Side-chain substitutions in a nanobody against a DUF1330 domain-containing protein

The starting design was a 122-residue nanobody, modelled with all three CDR loops against a largely helical surface of its target, a DUF1330 domain-containing protein.

Target sequence: MCYNSEQCSSPSADQFPGKEETDMSAYLITDVEITDESLYAQFREQVTPVIESHGGRFVARGGEIEVNEGAWAPKRIAIMEFDSMERIRSFLASPEFKALNDIRTRSSNINIVLVDGV

Starting nanobody: EVQLVESGGGLVQPGRSLTLSCAASGFTVRNYFMGWYRQAPGKQRELVAAIIRLGTYYADSVKGRFTISRDNAKNSIYLQMNSLRPEDTALYYCALRDLRKGTYDPNDADYWGQGTQVTVSS

The two are predicted to dock like this:
Amino acid sequence: MCYNSEQCSSPSADQFPGKEETDMSAYLITDVEITDESLYAQFREQVTPVIESHGGRFVARGGEIEVNEGAWAPKRIAIMEFDSMERIRSFLASPEFKALNDIRTRSSNINIVLVDGV
Amino acid sequence: EVQLVESGGGLVQPGRSLTLSCAASGFTVRNYFMGWYRQAPGKQRELVAAIIRLGTYYADSVKGRFTISRDNAKNSIYLQMNSLRPEDTALYYCALRDLRKGTYDPNDADYWGQGTQVTVSS
């Protein structure tokens, strides 16, 4: 007897708390053209805790881009995972994020898409 | 311990101005969101104005009439309320949210003052 089923727990369940097999994550994806580097750095510093306090998790943030095919020429990509589309919409509508609209638009041009995950 | 102390409430006539003050003590937080909420009798508490290090927020009902400001040396925020209307009558609360806590609750903040009454009556 080398096994007790009650003692065998799945490591994957512990790695992603709050996610179940039928639940889908959602993704906030941005393509940013920075127009004022110093001001954008301040925005980035301020918005990071707002994103995280709304349950956002960075999957990619300003990493090196290789364009493999197509006409889309992204500048700076960020990918943030949330538990749902509703969480993303709540973040985007939040007073915390809206308080940063002015500095965001003075420092960058941002394309934003929201997409359901699988 | 963080303490929030409001002052400046009172009775004023419509069209007049009032300034609310909130002094925070016992806590300095780089990533904080501070604001003014109000609750009128029989209504839900609502966020009126807020300030974060690099920006401000105003509810639509007060844009152009109210201005929030901060004095970092005094660790205080202020709400200048101009052109007051009877519908601005409410208990006004200073509140602070520590953004490092990781879970957002849109109906709550981490620290609350006791509130200061503003009554706009002719």

All binding outcomes here were computed from predicted structures, and nothing was measured. Numbering runs sequentially along each chain, without an antibody scheme.

The nanobody's CDR2 set I52 against target Q46, L54 against Q42, Q46 and I103, and Y57 against P95, K98 and A99, while R53 formed a salt bridge with E45. F33 in CDR1 and framework L47 met target P95. In CDR3, R97 paired with target E96, and Y104 contacted S53, H54 and E96. Each variant was built on, and compared with, the best design so far, called the incumbent.

1. T56→F put an aromatic ring in CDR2, where the threonine had only grazed target K98 and A99. Computed binding went down. F56 made a backbone hydrogen bond with A99, but binder I52 lost its packing on target Q46, suggesting that the loop shifted to accommodate the ring.

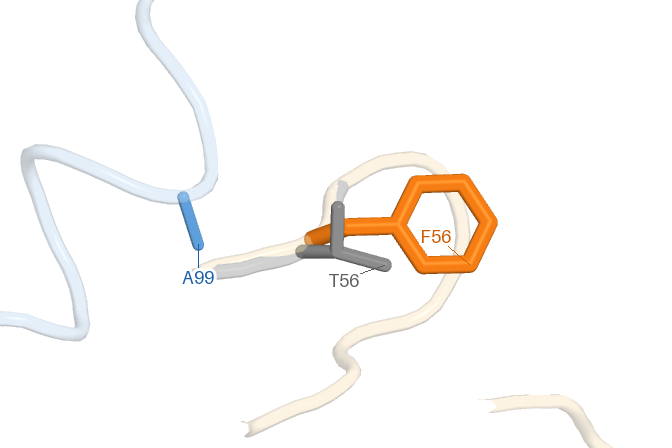
T56→F beside target A99, with the old side chain gray, the new one orange and target residues blue. The close-ups each come from a single predicted structure, whose polar contacts are dashed; the text follows the consensus of the predictions, so the two can differ.

2. F33→Y added a hydroxyl to the CDR1 ring that lay against target P95 and E96. The predicted effect was negative. Y33 kept only the E96 contact, and binder I52 came away from target Q46. The hydroxyl may have been hard to fit at this spot.

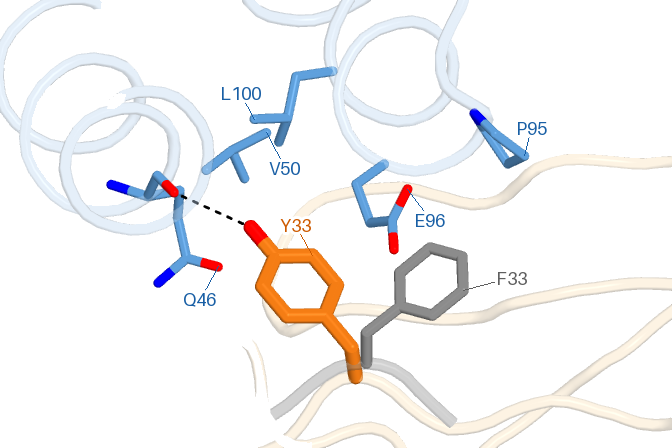
F33→Y with target Q46, V50, P95, E96 and L100.

3. L99→F enlarged a CDR3 side chain that lightly touched target P49, V50, S53 and E96. Computed binding fell. The ring packed against P49, V50 and E96, while binder I52 again lost target Q46, so the local gain may have cost a better fit elsewhere.

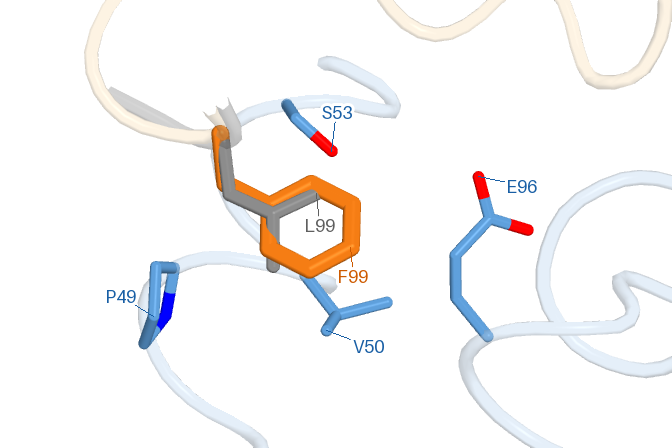
L99→F with target P49, V50, S53 and E96.

4. N31→L + F33→N changed two CDR1 residues: N31 had no stable partner, and F33 rested on target P95 and E96. Computed binding dropped sharply, and the nanobody could not be placed reliably. Losing the aromatic packing is a plausible cause, though neither substitution was tested alone.

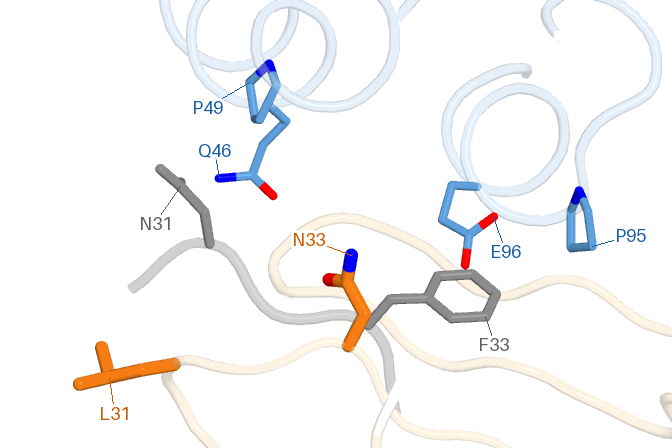
N31→L + F33→N with target Q46, P49, P95 and E96.

5. I52→F + G55→E altered CDR2, where I52 packed against target Q46 and G55 brushed A99 and L100. The predicted effect was strongly negative. No dependable pose emerged. The rigid ring could have crowded the interface, or the glutamate could have been ill suited to its nonpolar neighbours.

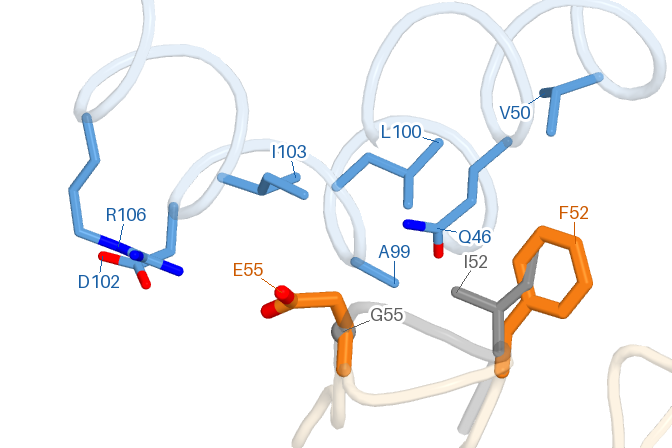
I52→F + G55→E with target residues including Q46, V50, A99 and L100.

6. L54→Y + R97→K replaced the CDR2 leucine lying on target Q42, Q46 and I103, and the CDR3 arginine paired with target E96. Computed binding went up, and this variant became the incumbent. Y54 kept the leucine's packing partners and added a hydrogen bond to target E45, while K97 preserved the salt bridge. A ring with a polar tip plausibly suited this mixed patch, although either substitution could have contributed.

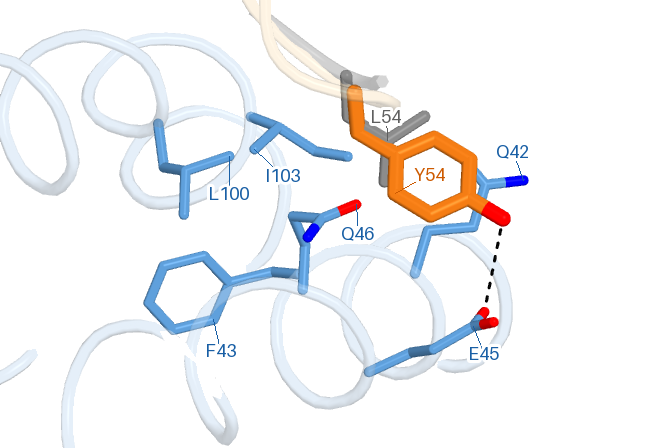
L54→Y with target residues including Q42, E45, Q46 and I103.

7. N31→V + I52→Q changed a CDR1 residue that now skimmed target Q46 and the CDR2 residue packed against it. A large fall in computed binding followed, and the pose became uncertain. Burying a polar amide in place of isoleucine may have been costly, but the valine could share the blame.

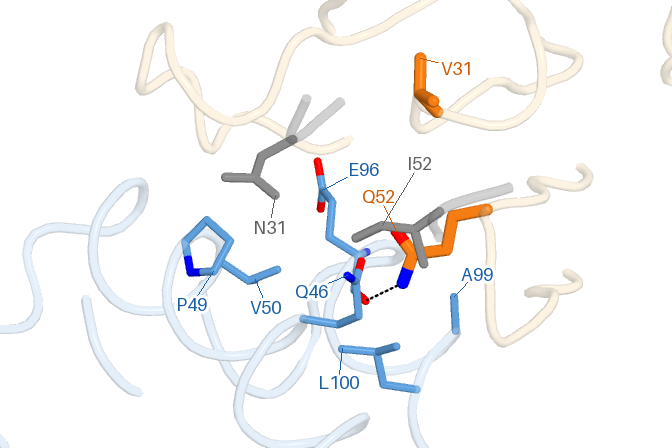
N31→V + I52→Q with target residues including Q46, P49, V50 and L100.

8. I52→G removed that same CDR2 side chain from its place against target Q46. Computed binding went down steeply. Glycine held no lasting contact, and new packing of binder F33 on target A99 and binder L99 on target P49 did not compensate. An empty space and a looser loop are likely reasons.

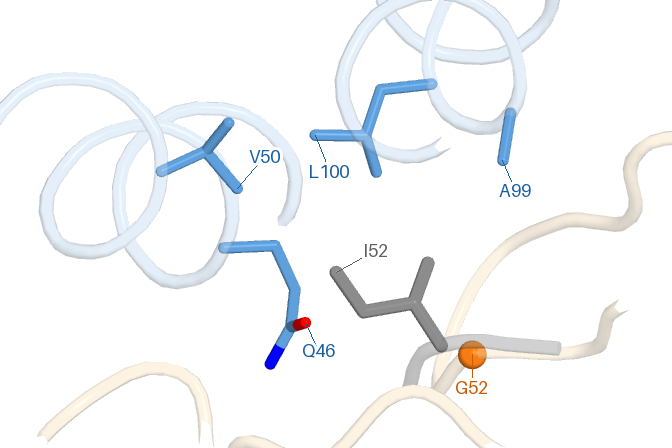
I52→G with target Q46, V50, A99 and L100.

9. I52→L exchanged the isoleucine on target Q46 for its isomer. Computed binding was essentially unchanged, and the incumbent stayed. Leucine also packed on Q46, suggesting that aliphatic bulk mattered more than the position of the branch.

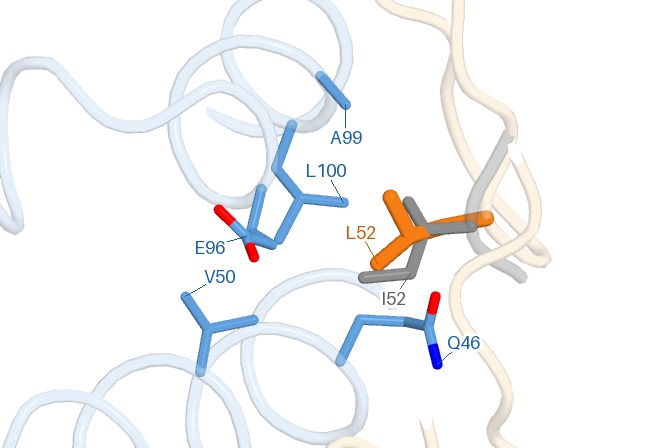
I52→L with target Q46, V50, E96, A99 and L100.

10. F33→N + G55→I replaced the CDR1 ring on target P95 and E96 and the CDR2 glycine close to target A99 and L100. The predicted effect was heavily negative, leaving no trustworthy pose. Both variants carrying N33 thus fared badly, consistent with a need for the ring, though crowding by I55 was also possible.

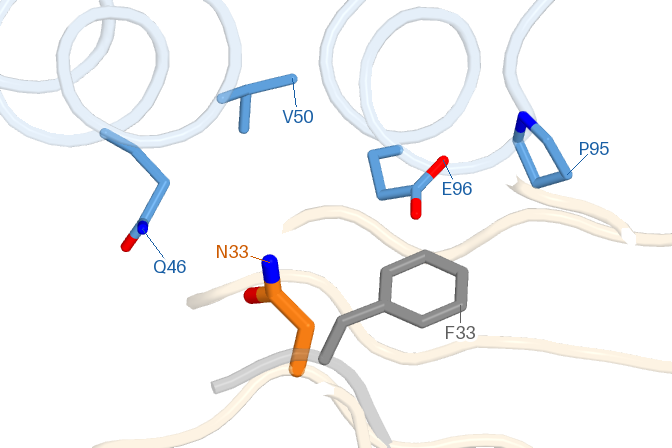
F33→N, with the variant laid onto the earlier design's pose, beside target Q46, V50, P95 and E96.

11. D108→E lengthened an acidic CDR3 residue that had no persistent contact with the target. The predicted effect was positive, and E108 was carried forward. The glutamate had no stable partner either, so the contacts do not explain the gain.

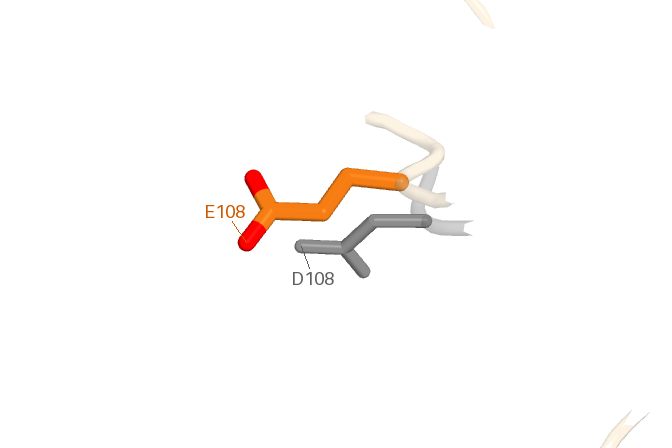
D108→E, with no target residue near enough to be drawn.

12. Y54→Q replaced the CDR2 tyrosine that packed on target Q42, Q46 and I103 and hydrogen-bonded to E45. Computed binding fell a long way. Q54 only grazed Q42 and Q46, and binder I52 lost its hold on Q46. A flexible amide apparently could not supply the nonpolar surface of tyrosine or leucine.

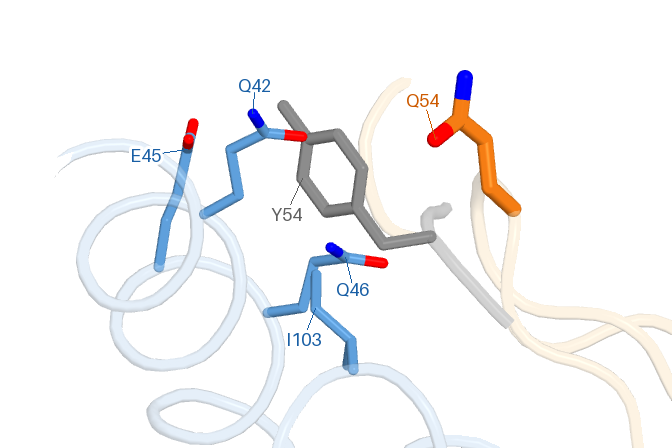
Y54→Q with target Q42, E45, Q46 and I103.

13. Y54→L + P106→H returned that tyrosine to leucine and changed a CDR3 proline in slight contact with target S90. Computed binding declined. L54 retained Q42, Q46 and I103 but lacked the bond to E45. Binder H106 met target H54 and binder L99 met P49, while binder I52 lost Q46. This fits a preference for tyrosine at 54, although removing the proline may also have mattered.

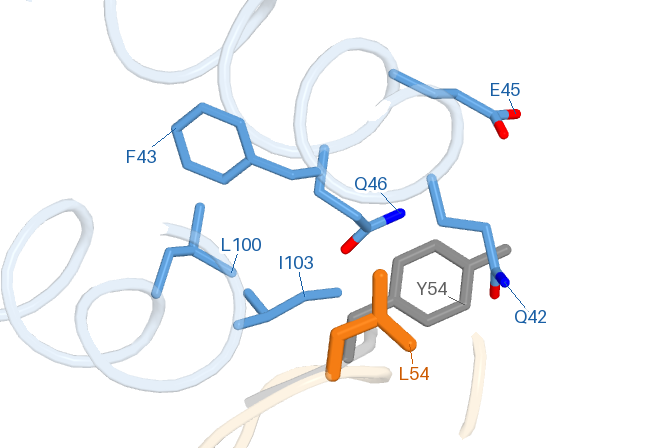
Y54→L with target residues including Q42, E45, Q46 and I103.

14. I52→G was applied to the incumbent carrying E108, in which the isoleucine reached both target Q46 and L100. Once more, the predicted effect was strongly negative. G52 had no firm contact, the hydrogen bonds from binder Y54 to target E45 and binder T56 to target A99 disappeared, and binder Y104 left target R87. Binder F33 and L99 gained packing on A99 and E96, respectively. Such widespread changes suggest that side chain 52 helped seat the whole interface.

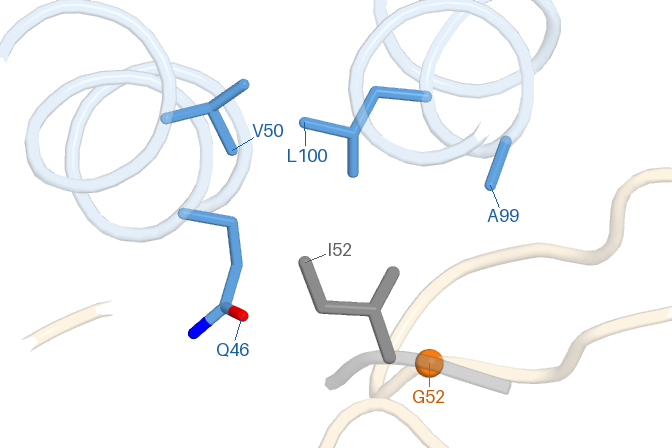
I52→G among target Q46, V50, A99 and L100.

15. I52→M + G102→I changed the CDR2 isoleucine on target Q46 and L100 and a CDR3 glycine that just reached target S53. Computed binding rose, making this the incumbent. M52 extended its packing to target V50 and E96, and I102 lay against target S53 and G55. Hydrogen bonds involving backbone also appeared from binder R53 to target Q46 and binder T103 to target S53. Both new side chains probably filled spare room, but their contributions were not separated.

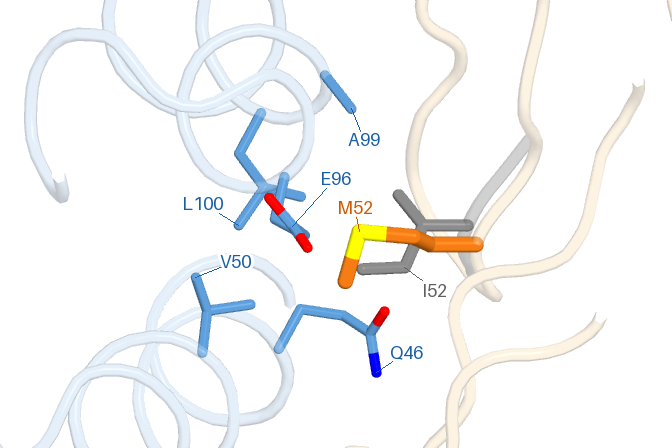
I52→M with target Q46, V50, E96, A99 and L100.

16. R53→G + G55→A altered CDR2, where R53 made a salt bridge with target E45 and a backbone hydrogen bond to Q46, and G55 brushed A99. Computed binding went far down. G53 only skimmed Q46, binder M52 lost Q46, and binder I102 lost target G55. A55 packed on target A99, and binder Y54, K97 and T103 gained contacts, without making up the deficit. Loss of the charge pair is a likely cause, though it was not isolated.

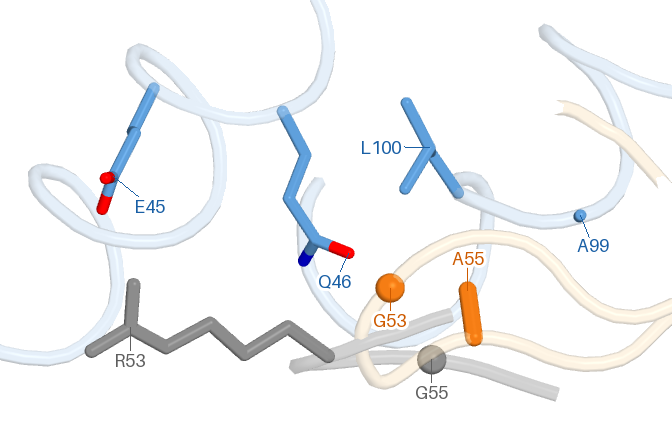
R53→G + G55→A with target E45, Q46, A99 and L100.

The best design was variant 15, carrying I52→M + L54→Y + R97→K + G102→I + D108→E. Its computed binding was far above that of the start, and its interface was predicted with confidence.

Final nanobody: EVQLVESGGGLVQPGRSLTLSCAASGFTVRNYFMGWYRQAPGKQRELVAAIMRYGTYYADSVKGRFTISRDNAKNSIYLQMNSLRPEDTALYYCALKDLRKITYDPNEADYWGQGTQVTVSS

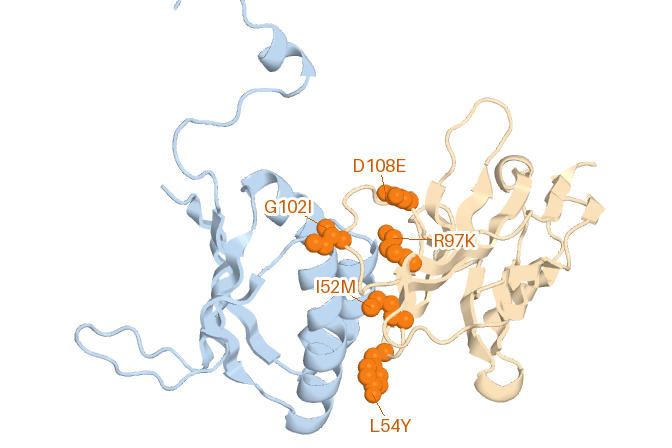
The final complex, with the target pale blue, the nanobody pale orange and side chains that differ from the start as orange spheres.

Against this target, the predictions favored an interface built around the binder's CDR2. Position 52 needed a nonaromatic hydrophobic side chain facing target Q46 and L100: isoleucine and leucine were comparable, and methionine did best when accompanied by I102 on target S53 and G55. Tyrosine was favored at 54 for the Q42, Q46 and I103 patch, although its hydrogen bond to E45 was not a feature of the final model. The best design also kept binder F33 on target P95 and E96, and positive charges at 53 and 97 opposite target E45 and E96. Binder E108 helped for no evident reason.

The predictions disfavored glycine at binder position 52, glutamine at 54, tyrosine at 33, and phenylalanine at 56 or 99. Asparagine at 33, phenylalanine or glutamine at 52, and replacements of binder N31, R53, G55 or P106 also fared poorly, but only in paired substitutions, so those cautions are less certain.